The target is an XRE family transcriptional regulator from Lactobacillales.

Target sequence: MSMGSILKSHRRRHGISQLQLADKLHISRQSISSWENDRAYPSLDNLIALSELYRISIDDLLKDNEELRDKIFRNQNRIKQYQKQLKHLDHELENGRLQEIT

Starting nanobody, numbered sequentially along the chain: EVQLVESGGGLVQAGGSLRLFCAASGFTVSDYYMAWLRQAPGKRREWVALIKTGGNTKYADSVKDRFTISRDNAKNTVSLQMNSLKPEDTAIYFCARRLLRIIFLWGQGTQVTVSS

Backbone model:
Amino acid sequence: MSMGSILKSHRRRHGISQLQLADKLHISRQSISSWENDRAYPSLDNLIALSELYRISIDDLLKDNEELRDKIFRNQNRIKQYQKQLKHLDHELENGRLQEIT
Amino acid sequence: EVQLVESGGGLVQAGGSLRLFCAASGFTVSDYYMAWLRQAPGKRREWVALIKTGGNTKYADSVKDRFTISRDNAKNTVSLQMNSLKPEDTAIYFCARRLLRIIFLWGQGTQVTVSS
Repeated sequence: MSMGSILKSHRRRHGISQLQLADKLHISRQSISSWENDRAYPSLDNLIALSELYRISIDDLLKDNEELRDKIFRNQNRIKQYQKQLKHLDHELENGRLQEIT
Repeated sequence: EVQLVESGGGLVQAGGSLRLFCAASGFTVSDYYMAWLRQAPGKRREWVALIKTGGNTKYADSVKDRFTISRDNAKNTVSLQMNSLKPEDTAIYFCARRLLRIIFLWGQGTQVTVSS
């Protein structure tokens, strides 16, 4: 399955529209449409956000795409480093106590 | 490489105006919610302004009608126009990219000092 087909399948399984997903992730609907139609590839930050939203690992998110799983495997140390850095930044924000504007 | 660089800070008299800029690289600012935050000495960082992907804006009550967030998609920048500045607006101002409910990226900040 292509990356776009995998991402569309996950979204539909969760029963949400592209617009609803865009609102939840705080990204453009155009980005999601581009991913789902294989016109663009999600960044690592986008994959981490999808993993957090769907509460599944990035590996499980992409399990039906062998080419992409191989690419993720080759970058796994970089992915772990990015996730550690993002969790560190998130922890500092929580300790600094920011009031969210919605 | 994903980066945000703030600029335009400085010293200004109360009642004056200042415009801050945020240059983004490694991503397209119109694809994300973008925000300005500020932190005064000894105080917690607080939200100032938000611009959503569709262009809708939100502001903290303390800056409403005085500050305007905007973005320039051609230059891949976000701006904060600050009018009617007060000494209470003295702070380091940060540009931030928002993703989900977590802020994944902000810059080093630019100092704004408002003298009475």

All structures and binding outcomes here are computed predictions, not laboratory measurements.

Q: What does the binder replacement p.Arg98Asn do to predicted binding?

A: It weakens it. In CDR3, Arg98 hydrogen-bonds to target His26 and the backbone of target Ile101. The shorter asparagine may not reach them, and the variant has no reliable placement. The starting design remains the baseline, the best so far.

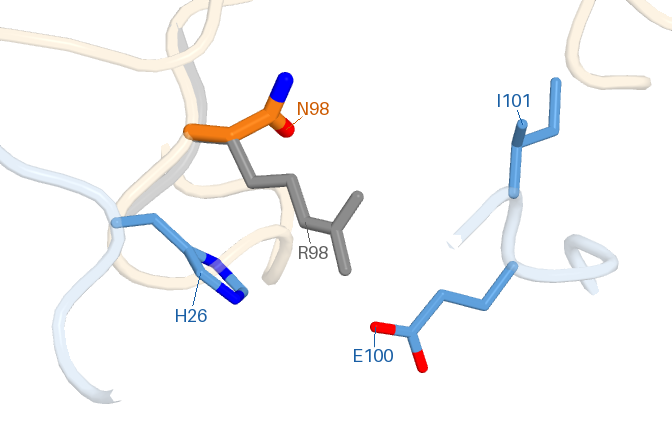
p.Arg98Asn overlaid on the earlier pose near target His26, Glu100 and Ile101, with the old side chain gray, the new orange and target residues blue. Dashes in these pictures mark polar contacts in a single prediction; only those that persist from model to model count as bonds in the text.

Q: Is predicted binding diminished by p.Arg98Ile?

A: No, it is enhanced, and this becomes the baseline. Isoleucine gives up both hydrogen bonds and only grazes target Leu25 and His26, so those bonds appear dispensable. It may help its neighbors settle: binder Leu99 and Arg101 gain packing against target Leu25 and His26, respectively, while binder Lys58 picks up the Ile101 backbone bond.

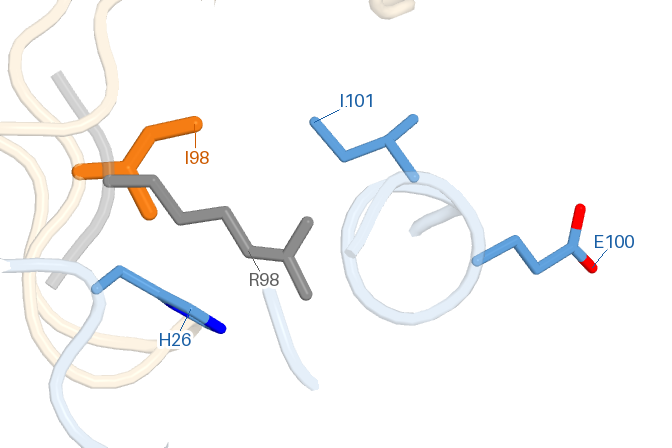
p.Arg98Ile beside target His26, Glu100 and Ile101.

Q: Does p.Arg101Asn/p.Phe104Leu lose or gain affinity against the baseline?

A: It loses a great deal of predicted affinity. Arg101 lies against target His26, Gln99 and Thr102, and Phe104 against target Leu89, Leu93 and Leu98. Smaller side chains may cover these patches poorly, and no convincing complex emerges.

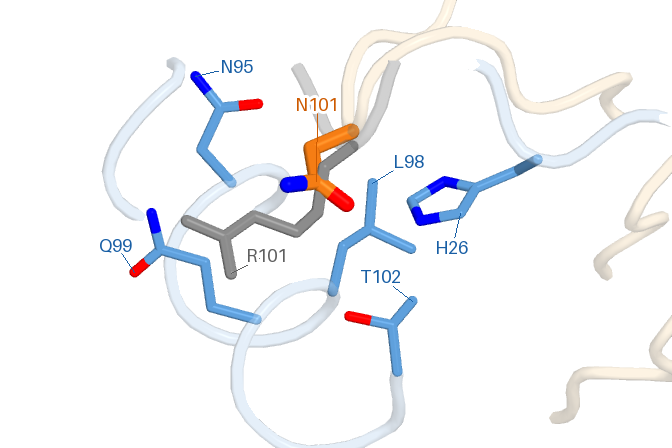
p.Arg101Asn near target His26, Gln99 and Thr102.

Q: Suppose p.Ile102His/p.Ile103Leu is introduced. What happens?

A: Predicted binding improves, and both replacements join the baseline. Ile102 hardly reaches the target, whereas histidine packs against and hydrogen-bonds to target Glu52 and Asp90. Position 103 trades packing on target Ala49 and Leu86 for glancing contacts. A hydrogen-bond donor plausibly suits the acidic patch, though neither replacement is tested alone.

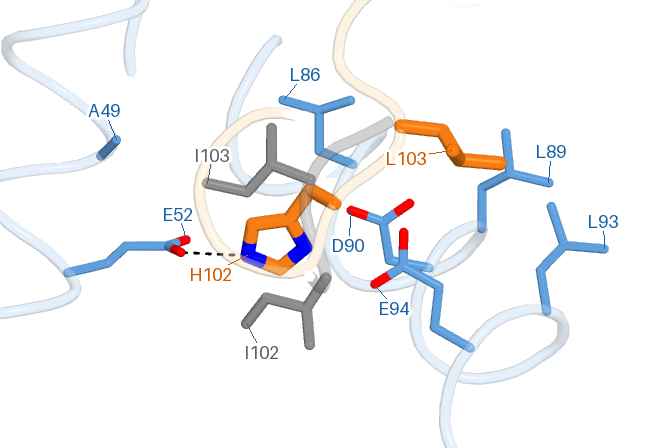
p.Ile102His/p.Ile103Leu among target Ala49, Glu52, Leu86 and Asp90.

Q: What should we expect from p.Leu99Pro/p.Leu103Phe?

A: Much weaker predicted binding, with no dependable pose. Leu99 rests on target Asp45 and Ala49, while Leu103 brushes target Leu86 and Leu93. Proline may distort CDR3, or phenylalanine may crowd it.

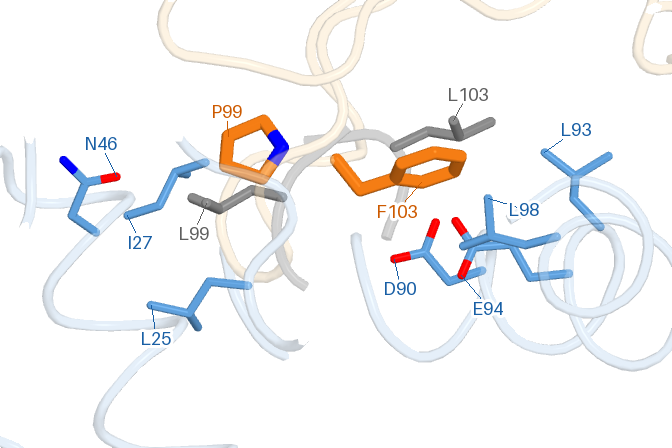
p.Leu99Pro/p.Leu103Phe overlaid on the earlier pose near target Leu25, Asn46 and Leu93.

Q: What consequence does p.Arg97Ile/p.Arg101Phe have?

A: Modelled binding becomes far weaker, and the placement uncertain. Isoleucine cannot keep Arg97's salt bridge to target Asp45. Arg101 only skims target Leu98 in this baseline, making the lost charge pair the likelier, though unproven, cause.

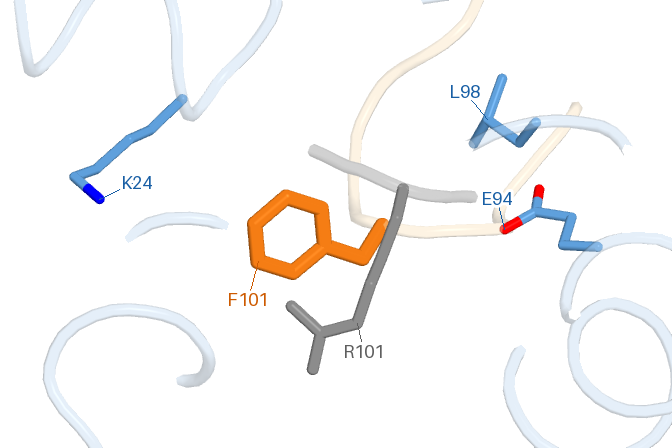
p.Arg101Phe overlaid on the earlier pose near target Lys24, Glu94 and Leu98.

Q: Does p.Leu99Tyr diminish predicted binding?

A: Yes, greatly, leaving no trustworthy pose. This step isolates position 99: the space that leucine occupies against target Asp45 and Ala49 seems ill suited to a large ring with a polar tip.

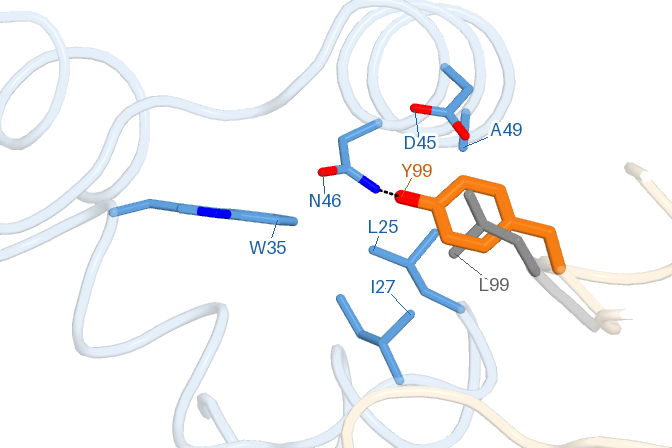
p.Leu99Tyr near target Asp45, Asn46 and Ala49.

Q: Is affinity gained or lost with p.Leu50Phe?

A: Predicted affinity is lost. This CDR2 position still packs against target Ile101, but binder Trp47 loses its packing on target Arg97, as does binder Leu100 on target Leu53. The ring may nudge the surfaces apart.

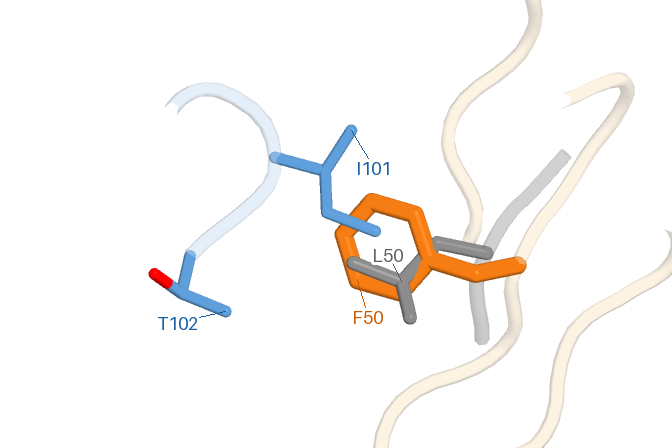
p.Leu50Phe beside target Ile101 and Thr102.

Q: Suppose the replacement is p.Leu50Pro. What happens then?

A: Predicted binding changes little, and the baseline stays. Binder positions 50 and 58 both stop packing against target Ile101, while binder Phe104 gains target Leu93. Position 50 apparently tolerates lost contact better than added bulk.

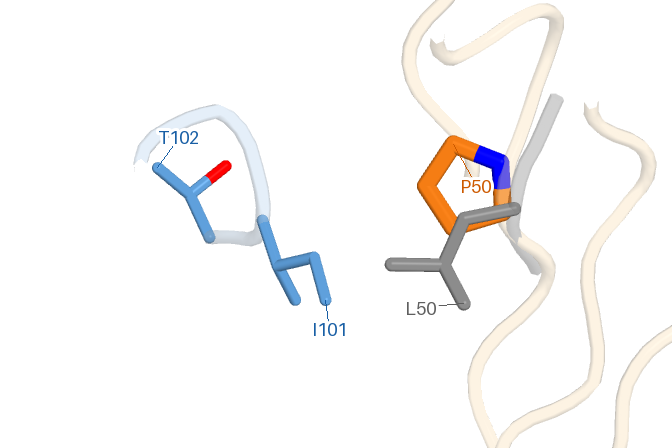
p.Leu50Pro with target Ile101 and Thr102.

Q: What effect, if any, is expected from p.Tyr32Phe/p.Lys52Glu?

A: A large drop in predicted binding, with no clear docking arrangement. In CDR1, Tyr32 packs against target Ile27 and hydrogen-bonds to target Asn46; phenylalanine lacks its hydroxyl. Lys52 makes only faint contact with target Ile101 and Thr102, but reversing its charge could also matter.

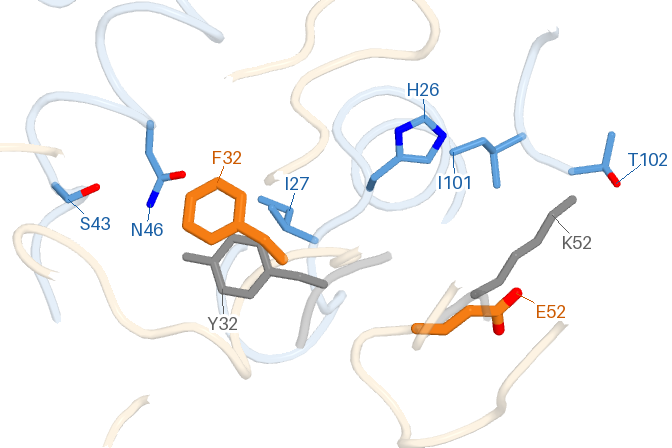
p.Tyr32Phe/p.Lys52Glu near target Ile27, Asn46, Ile101 and Thr102.

Q: How does p.Tyr33Asn/p.Thr53Val affect binding?

A: It is predicted to become much weaker, and the pose is doubtful. Tyr33 pairs backbones with target His26 and packs against it, while Thr53 sits on target Ile27 and Ser28. Losing the ring may undermine that pairing, although valine's share is unknown.

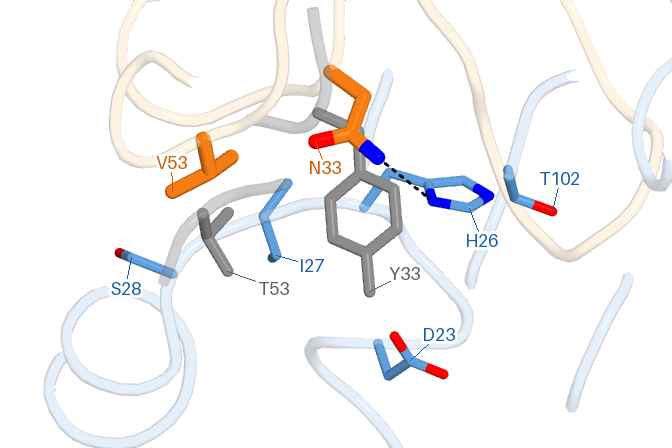
p.Tyr33Asn/p.Thr53Val along target His26, Ile27 and Ser28.

Q: Is binding diminished in the p.Arg97His/p.Leu99His variant?

A: Yes, severely in the prediction, which finds no reliable fit. Mostly neutral histidine is probably a poor substitute in the salt bridge to target Asp45, and at 99 it puts a polar ring where leucine meets target Ala49.

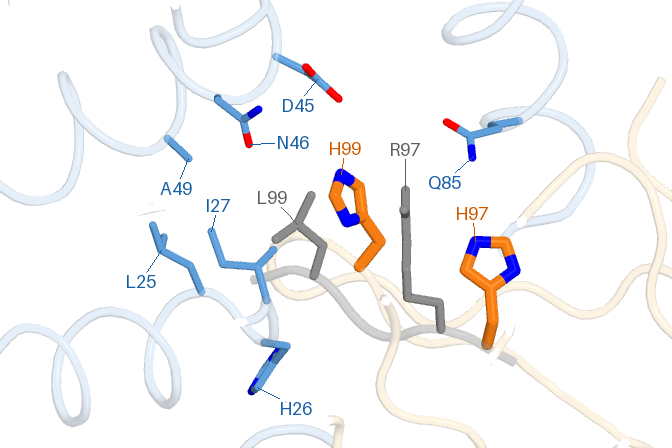
p.Arg97His/p.Leu99His near target Asp45, Asn46 and Ala49.

Q: Does p.Thr53Pro/p.His102Val gain or lose affinity?

A: It loses predicted affinity. Proline keeps the packing on target Ile27 and Ser28, and binder Asp31 gains a hydrogen bond to target Ser31. Valine, however, forfeits histidine's bonds to target Glu52 and Asp90, which may outweigh that gain.

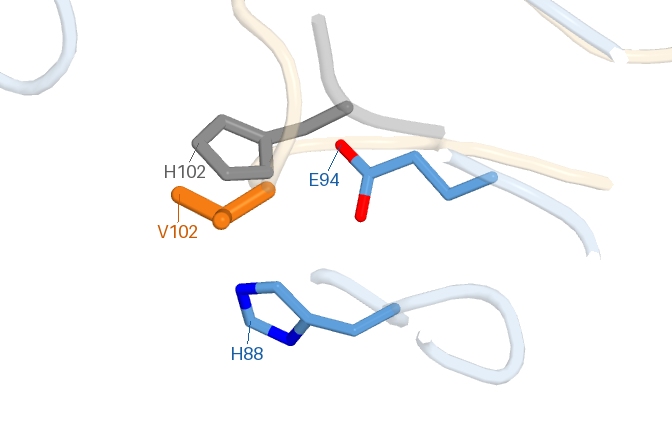
p.His102Val near target His88 and Glu94, with the old binder overlaid on the new pose.

Q: Suppose the binder carries p.Leu99Phe/p.Leu103Val. What follows?

A: Predicted binding falls sharply, without a credible pose. Again a ring replaces the leucine facing target Asp45 and Ala49, consistent with a tight space. Shortening Leu103, lightly in touch with target Leu86 and Leu93, may contribute.

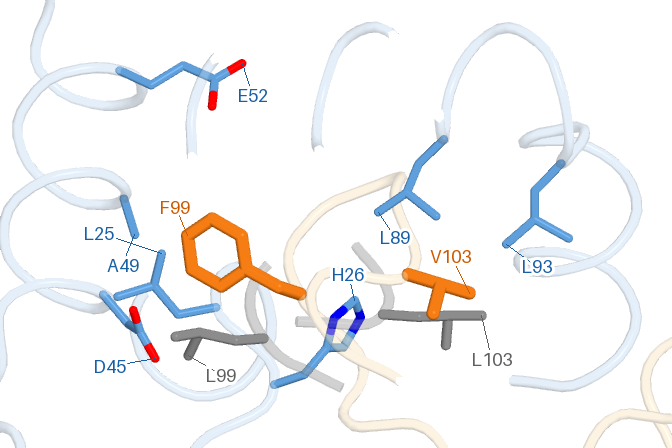
p.Leu99Phe/p.Leu103Val near target Asp45, Ala49 and Leu93.

Q: What would you expect p.Lys58Val to do?

A: Weaken binding, according to the prediction. Lys58 lies against target Ile101 and hydrogen-bonds to its backbone. Valine, short and without a side-chain donor, keeps no consistent contact.

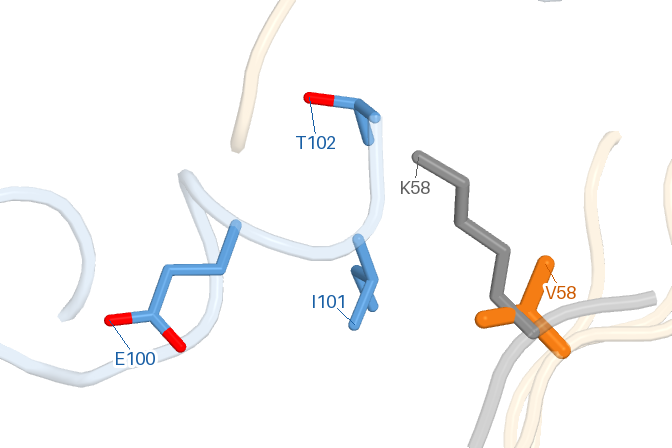
p.Lys58Val with target Glu100, Ile101 and Thr102.

Q: What is the consequence of p.Thr53Ala/p.Leu100Gly?

A: Predicted binding becomes much stronger, and both replacements enter the baseline. Ala53 still packs against target Ile27 and Ser28. Gly100 keeps the backbone hydrogen bonds to target Leu25 and His26 but sheds leucine's packing on target Leu25, Ala49, Glu52 and Leu53.

Elsewhere, binder Leu103 gains packing on target Leu86, while binder Asp31 loses a hydrogen bond to target Ser28 and binder His102 its packing on target Glu52. These contacts do not explain the improvement. Glycine may relieve loop strain, but neither replacement is isolated.

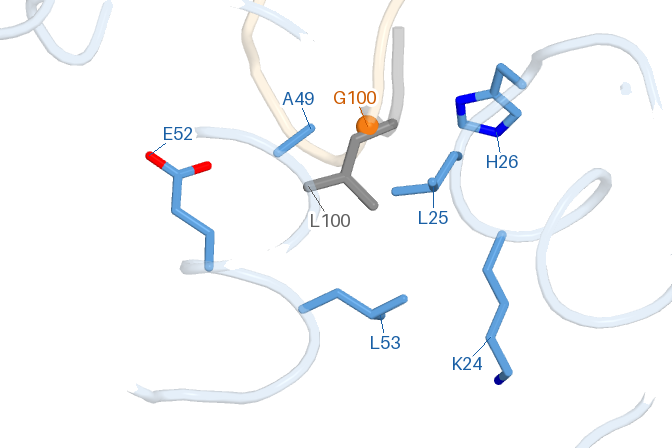
p.Leu100Gly among target Leu25, His26, Ala49, Glu52 and Leu53.

Q: Does p.Arg97Asn/p.His102Ser diminish predicted binding?

A: Yes, drastically, and the placement becomes unreliable. Asparagine cannot form Arg97's salt bridge to target Asp45, and serine may be too short to keep His102's hydrogen bond to target Glu52.

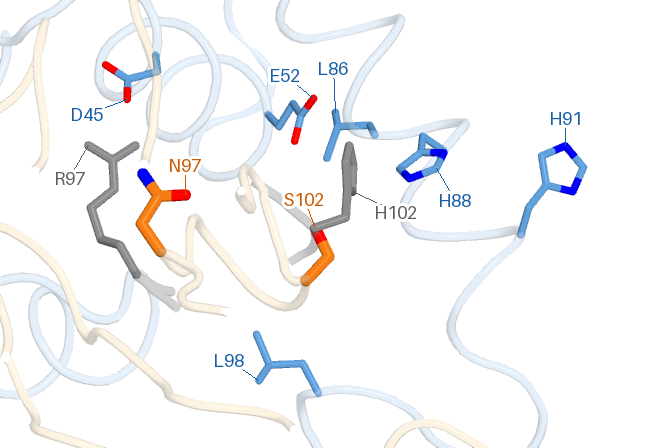
p.Arg97Asn/p.His102Ser with target Asp45 and Glu52.

The best design overall carries p.Thr53Ala/p.Arg98Ile/p.Leu100Gly/p.Ile102His/p.Ile103Leu. It is predicted to bind far better than the start, with moderate confidence in the modelled interface.

Final sequence: EVQLVESGGGLVQAGGSLRLFCAASGFTVSDYYMAWLRQAPGKRREWVALIKAGGNTKYADSVKDRFTISRDNAKNTVSLQMNSLKPEDTAIYFCARILGRHLFLWGQGTQVTVSS

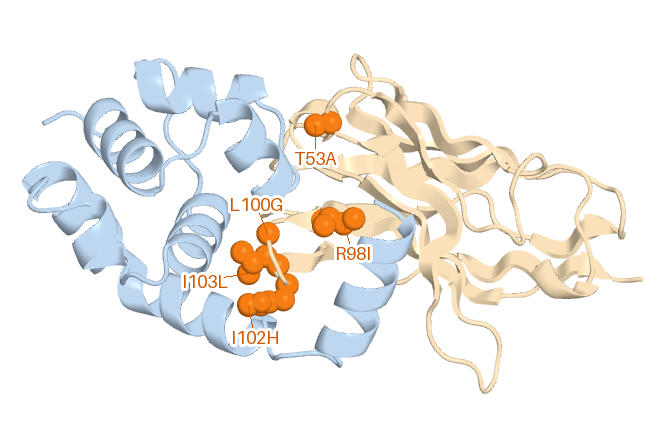
The final complex, with the target pale blue, the binder pale orange and side chains that differ from the start as orange spheres.

The predictions favor a binder whose backbone, at positions 31, 33 and 100, hydrogen-bonds to the target's Leu25 to Ser28 stretch. Around it they favor hydrophobic Ile98 beside target His26, aliphatic Leu99 against target Asp45 and Ala49, and long Lys58 reaching target Ile101. Paired replacements suggest, less directly, positive Arg97 for target Asp45, a donor such as His102 for target Glu52, tyrosines at 32 and 33, small residues at 53 and 100, and hydrophobic Leu103 and Phe104 against the target's leucines.

In the binder, the predictions argue against rings at 99, extra bulk at 50, asparagine at 98, valine at 58 and, probably, any loss of the charge at 97.